Side-chain replacements in a minibinder directed at RaiA

The target is RaiA, a ribosome-associated translation inhibitor from Zobellella. The binding site lies across a face of β-strands and an adjoining helix, where charged and polar side chains surround a few nonpolar ones.

Target sequence: MSIAITSHVIDISPSIRERIESRFEKLNRRQIVLINPHVVIQKEGLNYLVEAKAGVPNDTLFAQAEHEDLYAAINELGQKLERQLGRYADKPLSQRAQVAQPVVEEDED

The starting binder, 91 residues long: MSKEELRKLYIKKFLKILEEIEKEGATKENLEKFKKLYKKFADANASGSSKLINALIAMRNGIRNFKETKDEKELQKTVKKVKKQLKKLLQ

Computed backbone of the complex, before any changes:
């Protein structure tokens, strides 16, 4: 699986690419094709911000994570994607276009 | 709340911020409002389609470019484009 990686803050070392690829390889266990996966790495103050987008049939996975340690941010990003894909895969095929886990409405921000 | 209702609520919140940027120009406050809502939208996983996500990524990229170039005219072009895209998604 080819993963596009864009970094606005660091060069992408083989170690960083391997960590991202490892997280995405776990997603392949569900045998759901990922379309054009793309990871963006940015820095916000002392934190790395990592963001991922990947297409799935009739839906899109989209997550971000933030941590002072880049590898920790990548691991958290992978966990979020695994949860999203798990919820997607547990739905009947006819429902996969619009259904994700409900999220409580923001009340103040 | 259904996923469609939640998605529309996020679209309306984003449109409000974009209108602020359009009227006032980019300020520290309205750009931070966008960043904060963008993070919440990502955490909420409210999308259901790539059209909303792509529009919001385009706005995120426009803001990043603005921080580098300070080109308000180019930012405002992006704001107008993304506002139009989001309004279509409410219909």
């Amino acid at each position: 699986m080819s993963i596009a990686i864009t970094s606005h803050v660091i060069d992408i070392s083989p170690s960083i690419r391997e960590r991202i690829e490892s997280r995405f390889e776990k997603l392949n266990r569900r045998q759901i094709v990922l379309i054009n996966p793309h990871v963006v790495i940015q820095k916000e103050g002392l934190n790395y911000l990592v963001e991922a987008k990947a297409g799935v049939p009739n839906d899109t996975l989209f997550a971000q994570a933030e941590h002072e340690d880049l590898y920790a941010a990548i691991n958290e990003l992978g966990q979020k994607l695994e949860r999203q894909l798990g919820r997607y895969a547990d739905k009947p095929l006819s429902q996969r276009a619009q259904v994700a886990q409900p999220v409580v409405e923001e009340d103040e921000d | 709340m259904s996923k469609e209702e939640l998605r529309k609520l996020y679209i309306k919140k984003f449109l409000k911020i974009l209108e602020e940027i359009e009227k006032e120009g980019a300020t520290k406050e309205n750009l931070e409002k966008f960043k904060k809502l963008y993070k919440k939208f990502a955490d909420a996983n409210a999308s259901g389609s790539s059209k909303l996500i792509n529009a919001l990524i385009a706005m995120r990229n426009g803001i990043r470019n603005f921080k580098e170039t300070k080109d308000e005219k180019e930012l405002q072009k992006t704001v107008k484009k993304v506002k139009k895209q989001l309004k279509k998604l409410l219909q």

All structures and binding outcomes here come from computational prediction, and none has been measured. Each variant is compared with the parent, the best design so far, which stays in place unless a change is stated. Replacements always refer to the binder, whose second and third helices initially meet the target around its Phe62.

1. The replacements L6Y and K40I together make the binder a weaker predicted partner for RaiA. In the parent, Leu6 of the first helix only grazes target Glu105, while Lys40 of the second forms a salt bridge with target Asp109. Isoleucine cannot keep that charge pair, but the variant has no reliable pose, and the two effects cannot be separated.

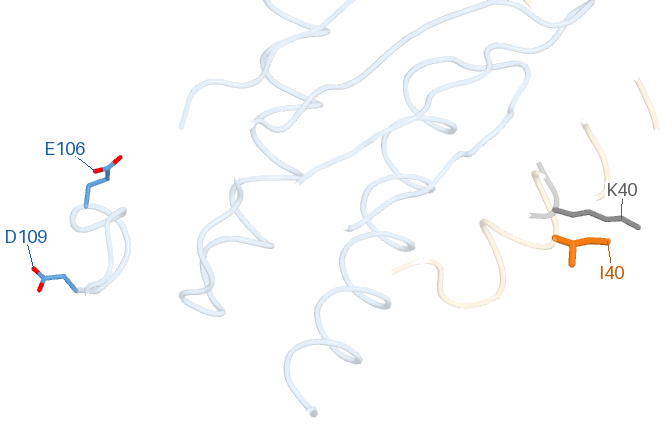
K40I near target Glu106 and Asp109, with the old side chain in gray, the new one in orange and target residues in blue. Each close-up shows one of several predicted models, with close polar atoms joined by dashes; the description keeps to bonds found in a majority of the models.

2. The binder bearing N45Q is predicted to engage the target about as tightly as the parent. Asn45, in a loop, rests against target Gln84. The longer glutamine keeps this contact and adds a hydrogen bond to target Arg87 as the pose shifts, but the extra bond brings no evident benefit.

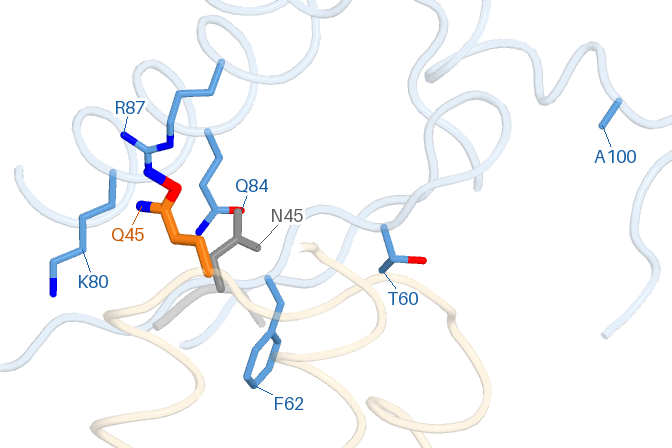
N45Q with target residues including Lys80, Gln84 and Arg87.

3. With K39F, predicted affinity rises sharply. Lys39, in the second helix, pairs with target Glu66; phenylalanine instead packs against target Leu49 and Gln64. The binder shifts, and its Lys35 takes over the salt bridge to Glu66. The gain probably comes from covering nonpolar surface while preserving the charge pair. This variant becomes the parent.

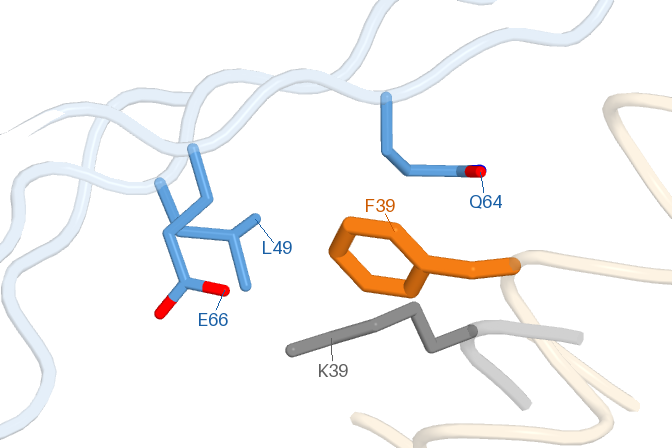
K39F beside target Leu49, Gln64 and Glu66.

4. N54V makes the modelled binding much worse. Asn54, in the third helix, hydrogen-bonds to target Lys53, and the variant finds no dependable pose. Valine has no polar group to offer the lysine, which may explain the loss.

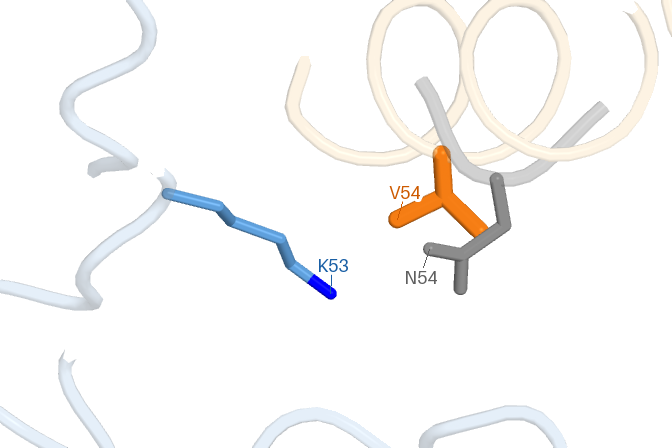
N54V beside target Lys53.

5. The binder bearing R64Y is expected to hold the target about as well as the parent does. Arg64, in the third helix, packs against target His8 and hydrogen-bonds to target Gln42. Tyrosine lies against both without that bond, and a backbone hydrogen bond from binder Gly48 to target Asp59 also disappears. Ring packing may offset these losses.

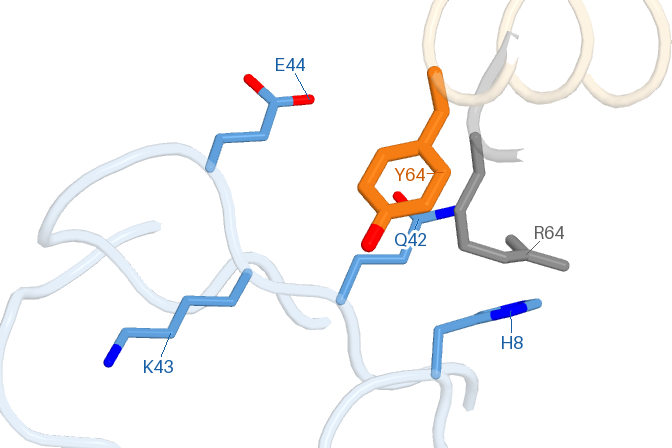
R64Y with target His8, Gln42, Lys43 and Glu44.

6. With F39Y, computed affinity falls steeply. Phe39 sits against target Leu49 and Gln64, whereas the tyrosine variant has no reliable pose. The only addition is a hydroxyl group, so this spot seems to accommodate a polar ring tip poorly.

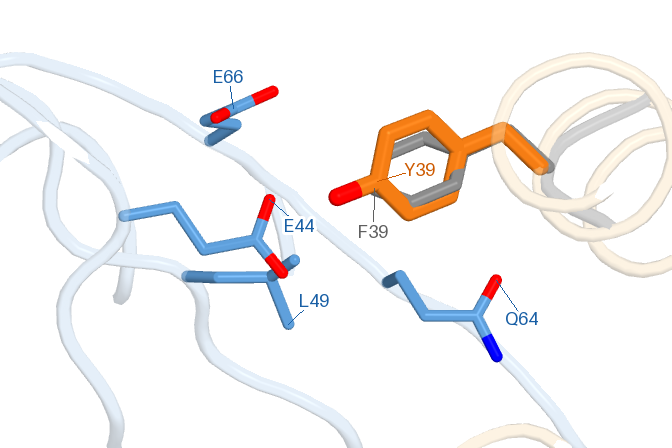
F39Y, laid onto the parent's pose, with target Glu44, Leu49, Gln64 and Glu66.

7. E29K makes little difference to predicted binding. Neither side chain at this second-helix position touches the target steadily, which probably explains why a charge reversal is tolerated. Elsewhere, binder Lys35 gains packing against target Glu44, while the hydrogen bonds from binder Gly48 and Arg64 lapse.

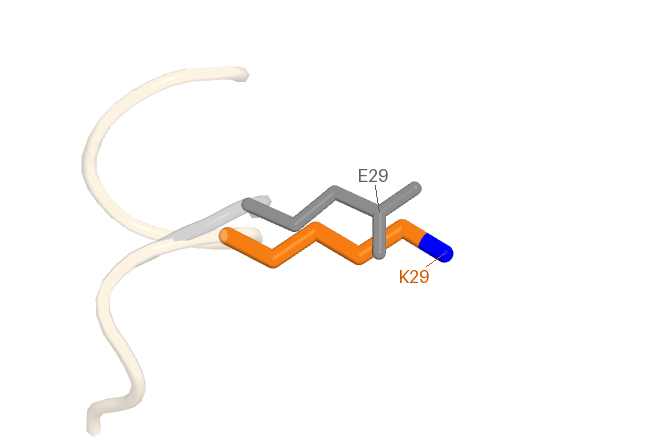
E29K, with no target residue near enough to be drawn.

8. The binder bearing I57T and R60L is predicted to engage the target far less tightly than the parent. In the parent's third helix, Ile57 packs against target Phe62 and Arg60 pairs with target Glu44. The replacements reduce nonpolar bulk and remove a charge, and no credible pose remains. Either or both could be responsible.

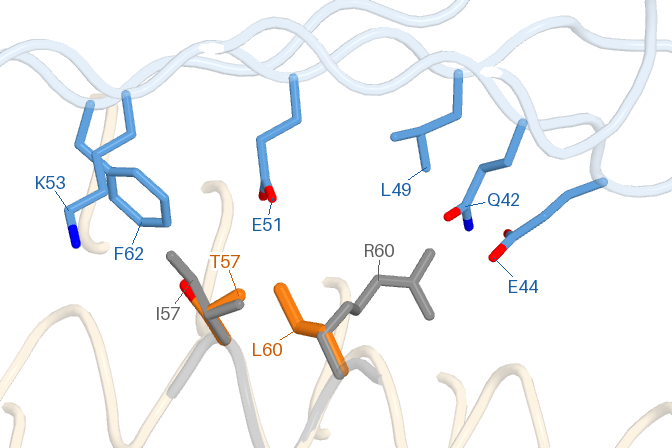
I57T and R60L, laid onto the parent's pose, with target residues including Glu44, Glu51 and Phe62.

9. With D43S, predicted affinity drops markedly. Asp43, in the second helix, forms a salt bridge with Lys80 on the target's helix. Serine is shorter and uncharged, and the variant lacks a dependable pose, suggesting that this pair helps anchor the binder.

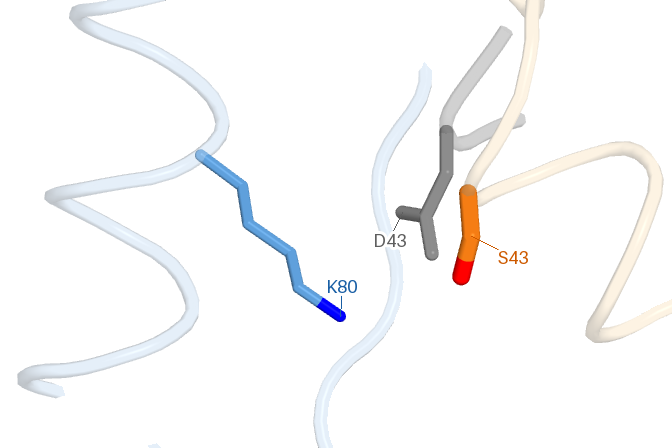
D43S beside target Lys80.

10. Y38K makes the modelled binding better. Tyr38, in the second helix, hydrogen-bonds to target Glu51 and packs against it, Phe62 and Gln64. Lysine forms a salt bridge with Glu51, still lies along the other two, and adds a hydrogen bond to Gln64. Its hydrocarbon stem and charged tip appear well matched to this mixed surface. Binder Phe39 also reaches target Ala65, although binder Arg64 loses its hydrogen bond to target Gln42. This variant becomes the parent.

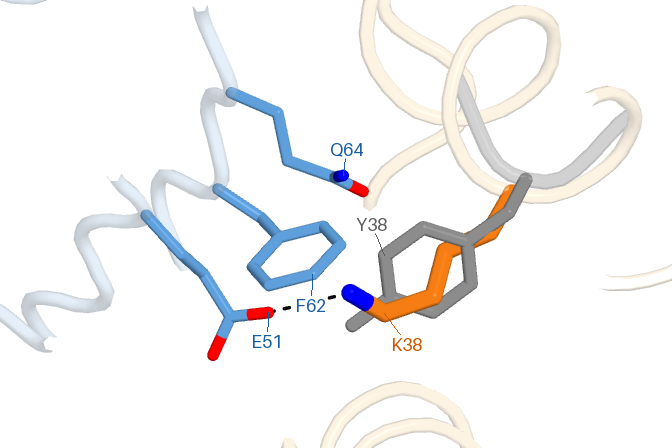
Y38K with target Glu51, Phe62 and Gln64.

11. The binder bearing A42P is expected to bind far more weakly than the parent. Ala42 touches target Phe62, and its backbone hydrogen-bonds to target Gln84. Proline lacks an amide hydrogen and probably distorts the second helix here; the variant has no reliable pose.

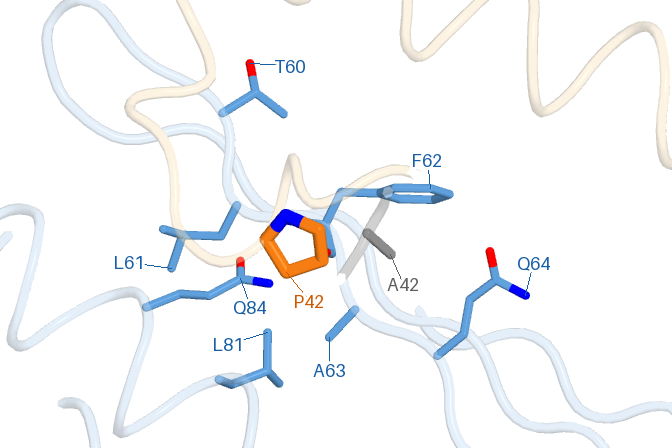
A42P, laid onto the parent's pose, with target residues including Phe62, Gln64 and Gln84.

12. With R64Y, now in the Lys38 parent, computed affinity stays about level. Both side chains pack against target His8 and Gln42. Tyrosine adds a hydrogen bond to the His8 backbone and the pose shifts, yet the two residues seem to serve equally well.

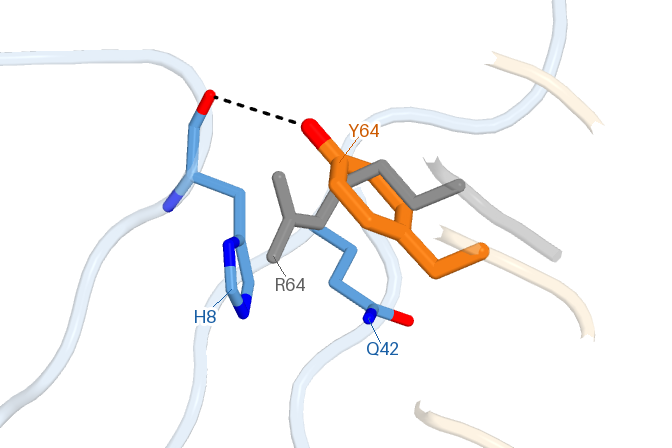
R64Y beside target His8 and Gln42.

13. F39Y and S49N together make predicted binding much worse. Tyr39 keeps the packing against target Leu49 and Gln64 and hydrogen-bonds to target Glu66, but loses Phe39's contact with target Ala65. Binder position 49, in a loop, only brushes target Thr60 before and after. Variant 6 makes tyrosine the likelier cause, though asparagine may contribute.

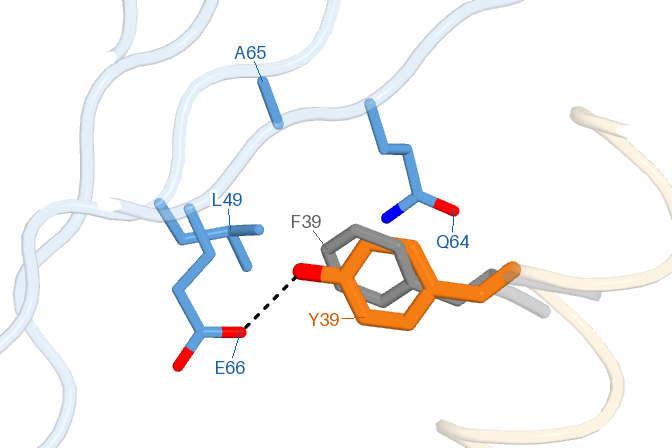
F39Y with target Leu49, Gln64, Ala65 and Glu66.

14. The binder bearing F39K and S50K is predicted to hold the target far less tightly than the parent. Lys39 gives up the ring's packing and, in a shifted pose, approaches the like charge of target Lys80. Position 50, in the third helix, scarcely meets target Thr60 with either side chain. Binder Lys38 loses packing against target Gln64, and binder Ala42 loses its backbone bond. Losing phenylalanine is the probable cause, given variant 3, but S50K is not tested alone.

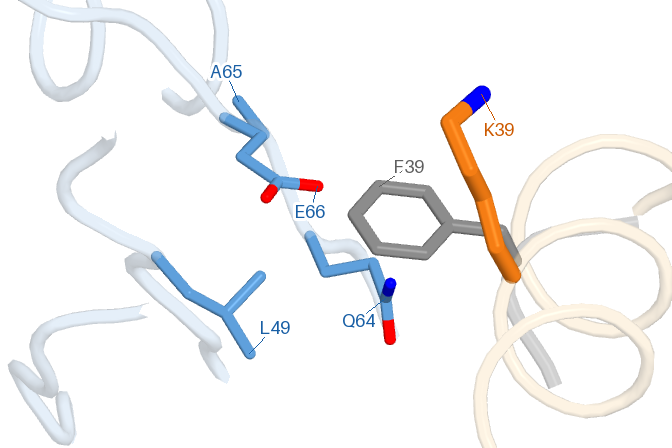
F39K with target Leu49, Gln64, Ala65 and Glu66.

15. With I53Y, modelled affinity declines sharply. Ile53, in the third helix, nestles among target Lys53, Thr60 and Phe62; tyrosine retains only Phe62. The pose shifts, binder Phe41 leaves that same target ring, and binder Ala42 and Ser47 lose hydrogen bonds. The larger side chain probably does not fit.

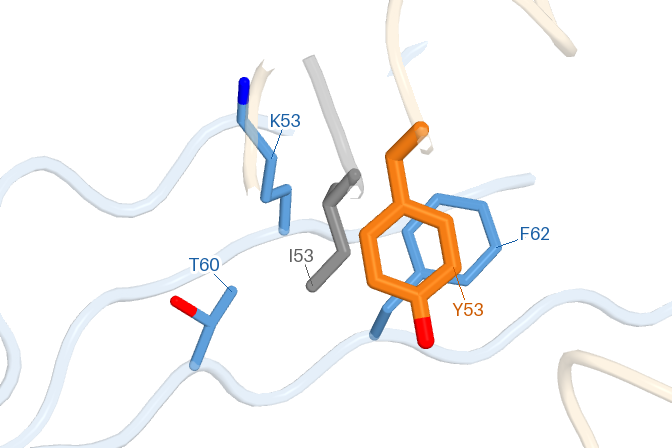
I53Y with target Lys53, Thr60 and Phe62.

16. R60M makes the computed binding much worse. In this parent, Arg60 forms a salt bridge with target Glu51, whereas methionine makes no steady contact. The binder moves, and its Phe41 and Ile57 both lose target Phe62. The charge pair may therefore help hold the nonpolar contacts in register.

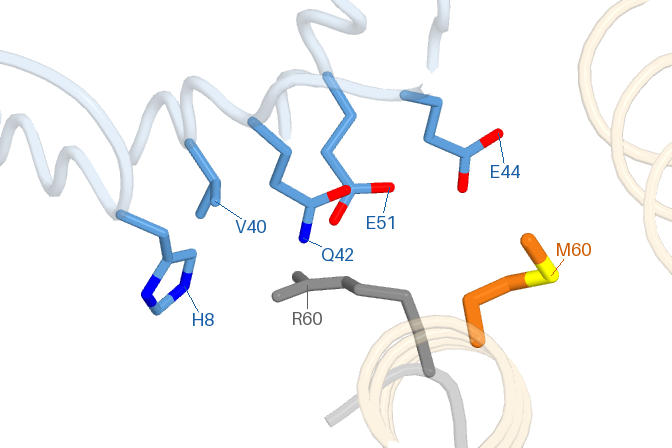
R60M with target residues including Gln42, Glu44 and Glu51.

17. The binder bearing S50M and R64Y is predicted to engage the target more tightly than the parent. Ser50 hardly reaches target Thr60, but methionine packs against it and target Ala54. Tyr64, like arginine, lies against target His8 and Gln42. As the pose shifts, binder Ile57 gains contact with target Glu51, and binder Ser47 loses its bond to the Thr60 backbone. R64Y alone is neutral in this parent, so methionine's added packing probably supplies the gain, although the two may cooperate. This variant becomes the parent.

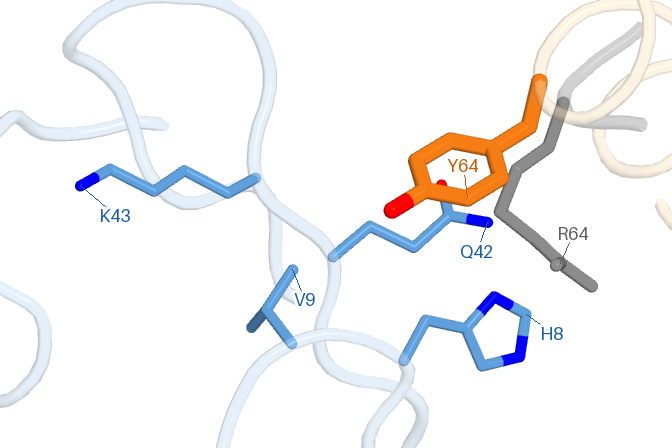
R64Y with target His8, Val9, Gln42 and Lys43.

18. With R60L, predicted affinity falls steeply. Arg60 packs against target Gln42 and pairs with target Glu51; leucine only skims target Leu49, Glu51 and Gln64. Despite new contacts from binder Met50 and Tyr64, binder Lys38 loses target Phe62 and Tyr64 loses target His8. As with methionine, a nonpolar side chain seems unable to substitute for the charge.

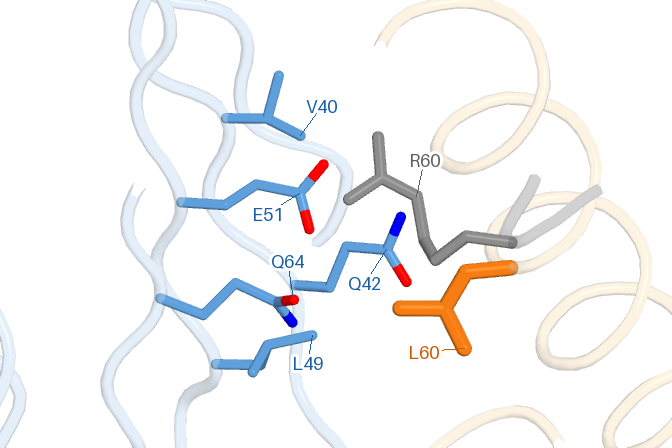
R60L with target residues including Gln42, Leu49 and Glu51.

The best design overall is variant 17, which carries Y38K, K39F, S50M and R64Y. It has a confidently modelled interface and is predicted to bind far better than the starting design.

Final sequence: MSKEELRKLYIKKFLKILEEIEKEGATKENLEKFKKLKFKFADANASGSMKLINALIAMRNGIYNFKETKDEKELQKTVKKVKKQLKKLLQ

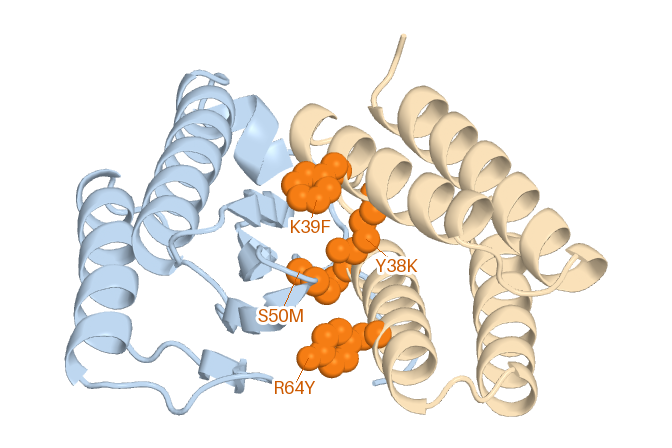
The final complex, with the target in pale blue, the binder in pale orange and side chains that differ from the start as orange spheres.

For this target, the predictions favor a nonpolar center bordered by matched charges. Binder Phe41, Ala42, Ile53 and Ile57 gather around target Phe62. Binder position 39 does best with phenylalanine against target Leu49, Gln64 and Ala65, and methionine at 50 appears to extend the packing to target Ala54 and Thr60. Around this center, the preferred design has Lys38 and Arg60 facing target Glu51, Asp43 facing target Lys80, and Asn54 bonding to target Lys53. Binder Lys35 and Lys67 add salt bridges to target Glu44, although neither is varied.

Binder positions 29, 45 and 64 tolerate the alternatives tried, and an added hydrogen bond does not by itself improve predicted binding. The predictions argue against tyrosine or lysine at 39, proline at 42, a bulky ring at 53, and side chains at 43, 54 or 60 that abandon their charged partners on the target.